Q: What is the target, and where does the binder sit?

A: The target is an HNH endonuclease from Planctomycetota, possibly a single domain of it. The binder, a nanobody, is modelled against a site made of helices and loops. All structures and binding effects described here are computed, not measured.

Q: Here is the target sequence: MAKCDEGYLCDVCGQPVERLFESDLYLRYVIGMLDPEVLHTTPERHTKCNPALAQFIVHEKFTPVECVGDFDKRNLDAAFVHQREQLVTRGYERLRELARLDLPIVDYPLPEFRGKFAR

And the starting nanobody: QLQLVETGGGLVKPGGSLRLSCVVSGFKLGLYEMAWVRQAPGKELEWVSSIAWFVGNTYYEDSVKGRFTISTDNAKNTLYLQMSSLKPEDTAVYYCARESLTTPEYDYWGQGTQVTVSS

Numbering runs sequentially along each chain, without an antibody scheme. What happens when the binder takes Y32N and E33D in CDR1, with T102N in CDR3?

A: Y32 rests against target F80, E33 forms a salt bridge with target K116, and T102 grazes target Q83, E112 and F113. The variant ranks far worse than the starting design and has no reliable docked pose. Losing the ring and shortening the acid could both matter, but their effects cannot be separated.

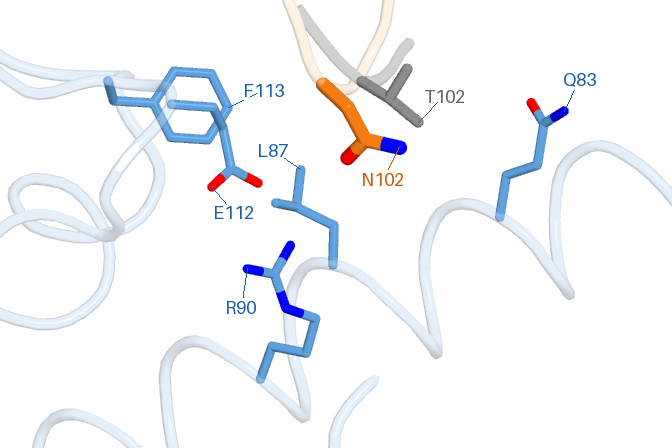
T102N near target Q83, E112 and F113, with the old side chain gray, the new one orange and target residues blue. The close-ups each come from a single predicted structure, whose polar contacts are dashed; the text follows the consensus of the predictions, so the two can differ.

Q: What about W53R in CDR2?

A: Binder W53 lies against target M33, L53 and R84. Arginine is predicted to weaken binding greatly, and no dependable complex emerges. A positive charge probably sits poorly between hydrophobic side chains and another arginine.

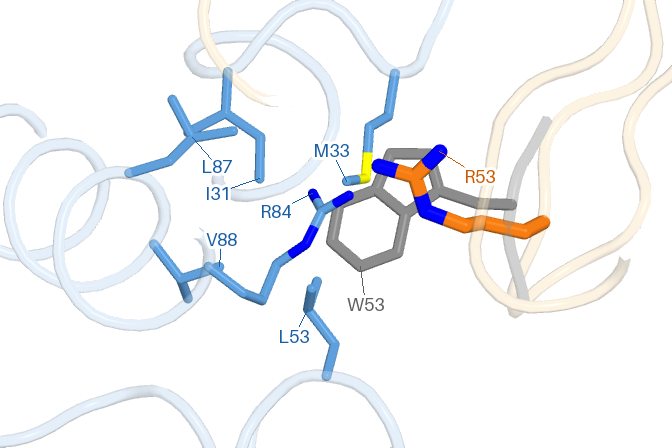
W53R beside target M33, L53 and R84.

Q: And a small, uncharged residue there, W53T?

A: This replaces the same ring against target M33, L53 and R84, and it comes out behind the start. Its placement is uncertain, but threonine may leave too much of that surface uncovered.

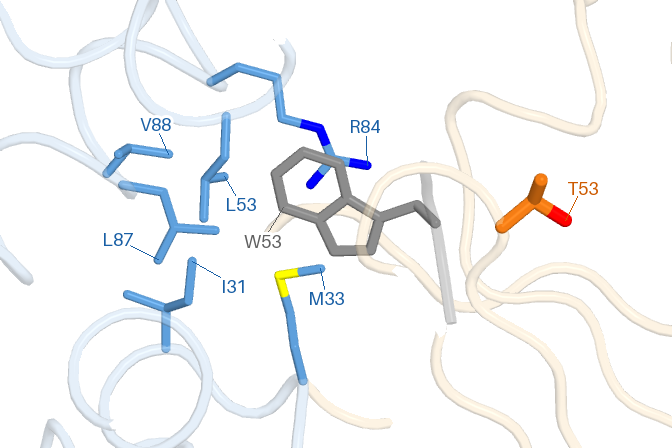
W53T laid onto the earlier design's pose, near target M33, L53 and R84.

Q: How does the hydrophobic W53L compare?

A: With leucine replacing the tryptophan that touches target M33, L53 and R84, the variant is inferior to the start by the score. It too lacks a trustworthy pose, which suggests that hydrophobic character alone cannot replace the ring in this design.

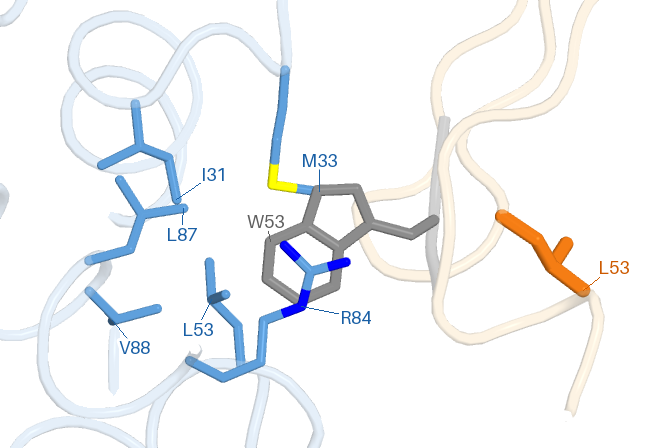
W53L overlaid on the earlier design's pose, with target M33, L53 and R84.

Q: What does Y32F do in CDR1?

A: Binder Y32 leans on target F80. Phenylalanine ranks worse than the start, although it still meets F80. The hydroxyl seems to contribute something that the contacts do not explain.

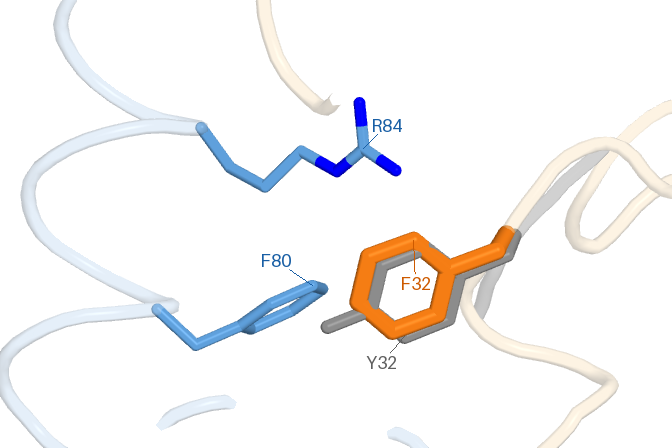
Y32F next to target F80 and R84.

Q: Suppose K28A in CDR1 comes with W53Y and F54L in CDR2?

A: Binder K28 hydrogen-bonds to the backbone of target D70. W53 contacts target M33, L53 and R84, while F54 touches target A52, F56 and F71. The combination is predicted to impair binding, so the start remains the running best. No clear pose results. Shrinking neighbouring aromatic residues may loosen the packing, though the lysine could matter too.

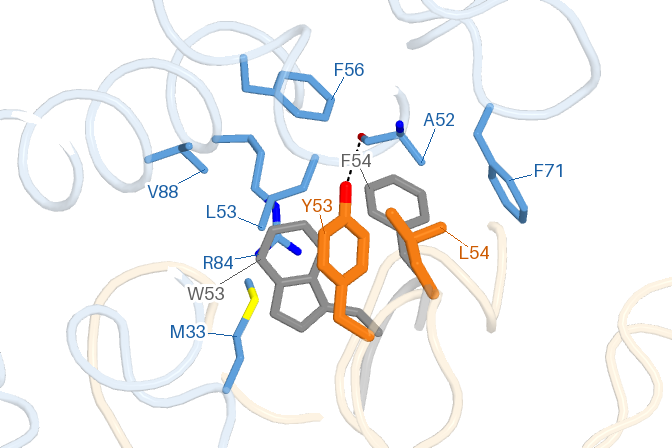
W53Y and F54L among target M33, A52, L53, F56, F71 and R84.

Q: What about W53S and N57S in CDR2, with L101I in CDR3?

A: W53 covers target M33, L53 and R84, and N57 hydrogen-bonds to target R28. L101 sits against target F80, Q83 and R84, with its backbone bonded to R84. This variant comes out ahead and becomes the running best, carrying all three substitutions forward.

Binder S53 makes no lasting contact. S57 keeps the bond to target R28 and adds one to the backbone of target M33. I101 touches target F80 and Q83 but loses the bond to R84. Nearby, binder F54 trades target A52 and F56 for M33 and R84, and the backbone of binder V55 bonds to target R28. CDR2 appears to resettle, with F54 taking over part of the tryptophan's role. Since the lone replacements of W53 all fall behind, the gain may depend on the combination, and no single substitution can be credited.

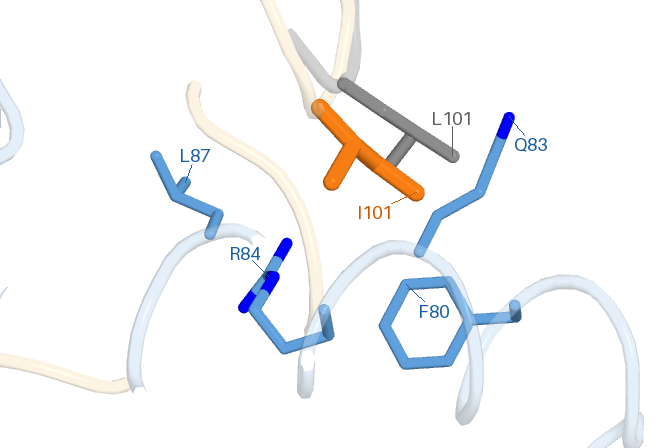
L101I beside target F80, Q83, R84 and L87.

Q: On that background, how does V55T fare in CDR2?

A: Besides its backbone bond, V55 nestles against target R28, M33 and L53. Threonine ranks far worse than the running best and cannot be placed with confidence. The side chains are similar in size, so the likely cost is a hydroxyl on a largely nonpolar patch.

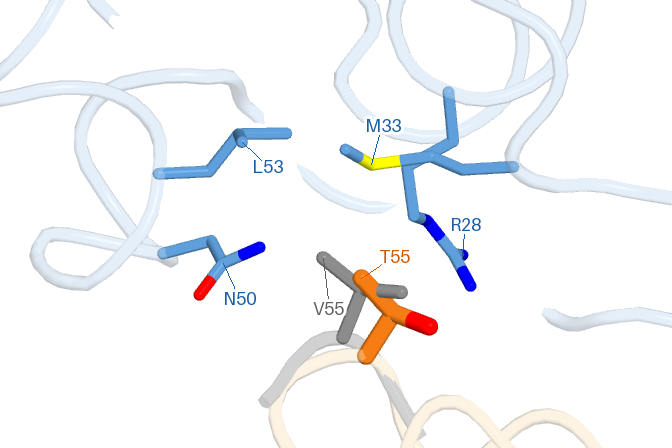
V55T with target R28, M33, N50 and L53.

Q: And Y32L in CDR1?

A: This removes the binder ring lying on target F80. The variant comes out far behind in the prediction, without a settled pose. Taken with Y32F, that suggests the position prefers both the ring and the hydroxyl of tyrosine.

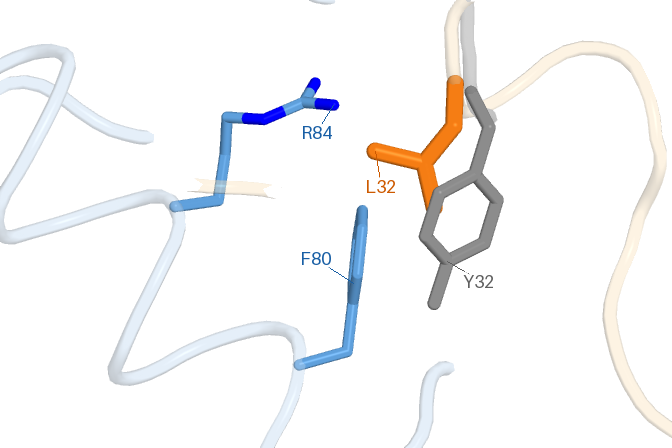
Y32L near target F80 and R84.

Q: What follows from G30A and Y32N in CDR1, plus Y59F in CDR2?

A: G30 just brushes target F71, and Y32 meets target F80. Y59 hydrogen-bonds to the backbone of target M33 and L34 and lies along those residues, D35 and F117. Binding is predicted to weaken sharply, and the docking is unresolved. Y32N is a plausible cause given the other results at that position, but it is not isolated here.

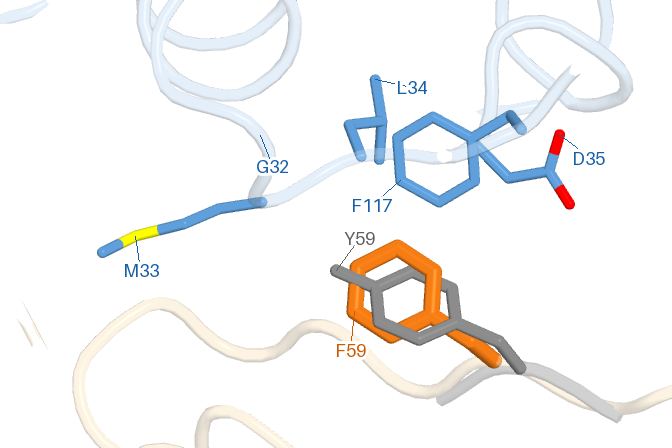
Y59F alongside target M33, L34, D35 and F117.

Q: How about L31S in CDR1, with S57I and Y59D in CDR2?

A: L31 fits against target F71, L76 and F80, and its backbone bonds to target R84. S57 bonds to target R28 and M33, and Y59 to target M33 and L34. The variant is far inferior by the score, with no convincing pose. Possible causes include lost hydrophobic packing, lost hydrogen bonds and a new acid near target D35.

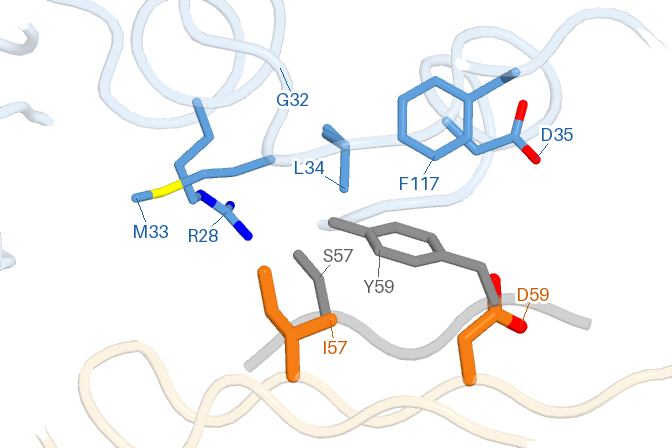
Y59D and S57I near target R28, M33, L34 and D35.

Q: And K28V in CDR1, with S57E and Y59V in CDR2?

A: In the running best, binder K28 hardly reaches target D70. S57 bonds to target R28 and M33, while Y59 lines target M33, L34, D35 and F117. This set ranks far worse and yields no reliable complex. Glutamate may be too long for the serine's place beside the target backbone, though this variant alone cannot assign blame.

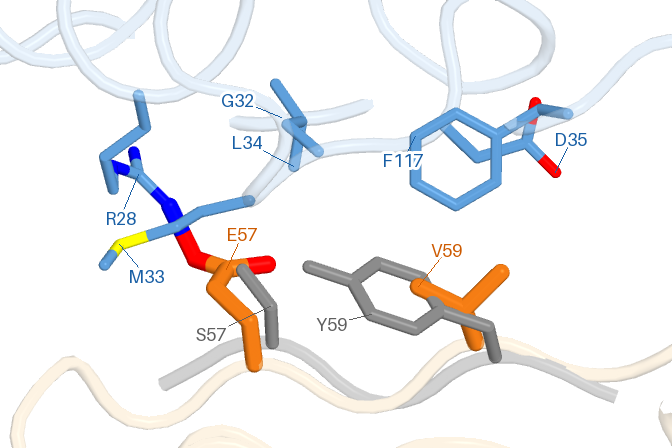
Y59V and S57E near target R28, M33, D35 and F117.

Q: What does Y59V do by itself?

A: It removes the tyrosine that bonds to the backbone of target M33 and L34 and also touches D35 and F117. The substitution is predicted to strengthen binding and joins the running best.

V59 gives up those bonds but still meets target D35 and F117. In the binder framework, W47 now reaches target F117, and the Y60 backbone bonds to target R119. A smaller side chain probably lets the framework approach. The preceding variant's loss therefore points to K28V, S57E or the combination.

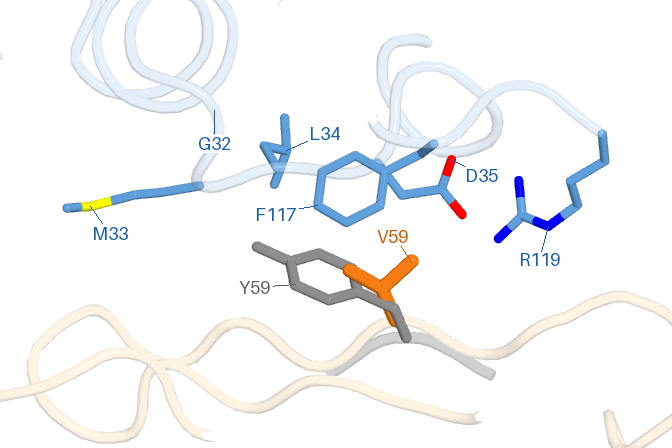
Y59V with target M33, L34, D35, F117 and R119.

Q: What about G56W in CDR2?

A: Binder G56 only skims target R28. Tryptophan comes out behind the running best. It finds new contacts on target R45 and N50, but binder W47 leaves target F117 and binder S57 loses its bond to target R28. The added bulk may shift the nanobody away from more useful contacts.

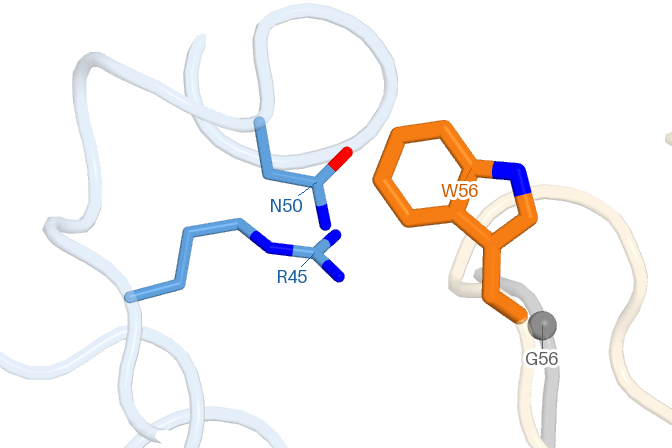
G56W beside target R45 and N50.

Q: How does E99Y in CDR3 rank?

A: E99 forms a salt bridge with target K116, and replacing it ranks worse. Tyrosine lies against K116 without pairing its charge. Binder W47, S57 and P104 also lose their interactions with target F117, R28 and F113, respectively, so the salt bridge may help position the wider interface.

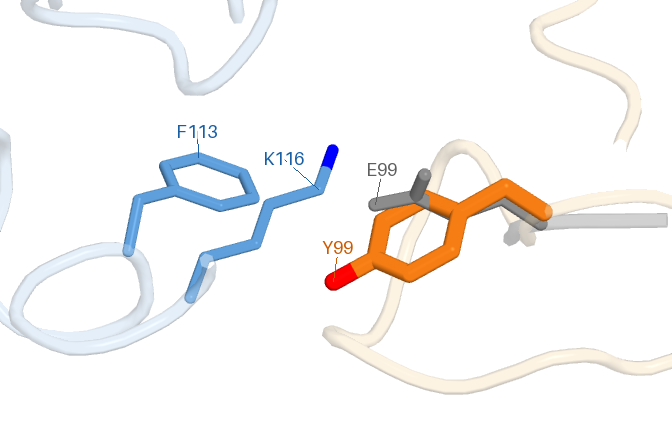
E99Y next to target F113 and K116.

Q: And T102Q in the same loop?

A: T102 makes only glancing contact with target Q83, E112 and F113. Glutamine is superior by the score and is kept in the running best. It rests on target Q83 and hydrogen-bonds to that residue's backbone, probably because its longer side chain spans a gap that threonine cannot.

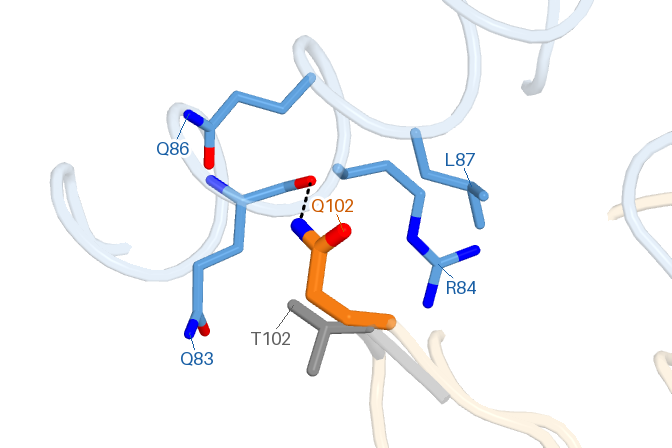
T102Q near target Q83, R84, Q86 and L87.

Q: What happens with V55W and S57L in CDR2, plus I101T in CDR3?

A: V55 contacts target R28, M33 and L53, S57 bonds to the backbone of target M33, and I101 now touches target F80, Q83 and R84. The variant is predicted to impair binding severely, and its pose is undetermined. Crowding in CDR2 and a more polar residue beside target F80 are both plausible reasons.

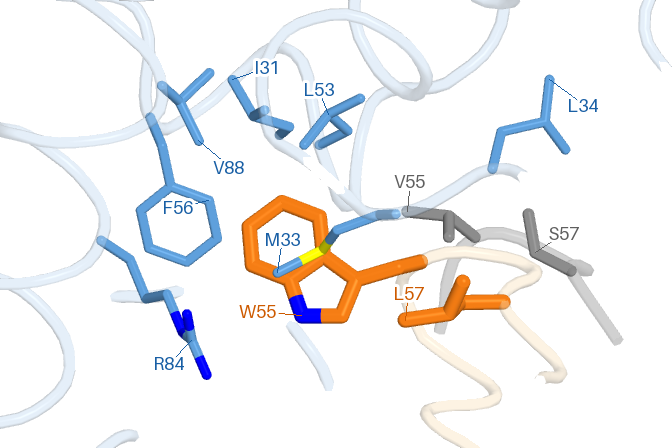
V55W and S57L among target M33, L34, L53 and R84.

Q: Which design is best overall?

A: The one carrying W53S, N57S, Y59V, L101I and T102Q. It ranks far better than the start, and its interface is predicted with confidence.

Its sequence is: QLQLVETGGGLVKPGGSLRLSCVVSGFKLGLYEMAWVRQAPGKELEWVSSIASFVGSTVYEDSVKGRFTISTDNAKNTLYLQMSSLKPEDTAVYYCARESIQTPEYDYWGQGTQVTVSS

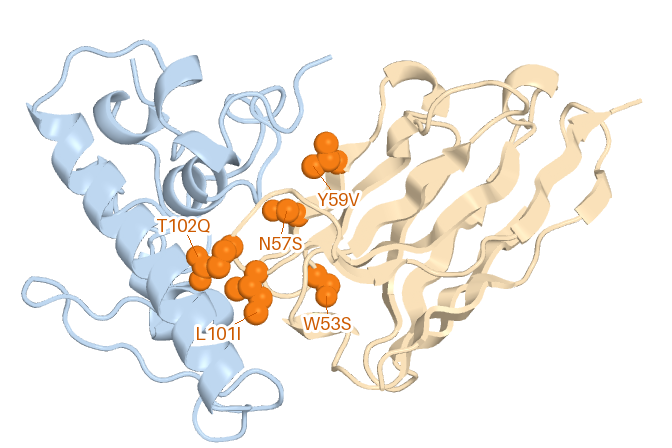
The whole final complex, with the target pale blue, the binder pale orange and side chains that differ from the start as orange spheres.

Q: So what does this target want from a binder?

A: The predictions favor hydrophobic cover around target F71, L76 and F80, supplied by binder L31, Y32 and I101, with tyrosine preferred at position 32. Around target M33 they favor an aromatic F54 and a compact, nonpolar V55, flanked by serines at binder positions 53 and 57. Valine at 59 appears to let framework W47 reach target F117.

Among polar contacts, they favor binder E33 and E99 pairing with target K116, and S57 and Q102 bonding to the target backbone. Framework D62 and K65 also form modelled salt bridges with target R119 and E37, respectively, though each lies near a like charge and neither is varied.

The predictions disfavor replacing binder Y32 or E99, a polar residue at 55, a bulky one at 56, and changing W53 on its own. Larger replacements for S57 also fall behind, but only in combinations, so that warning is less certain.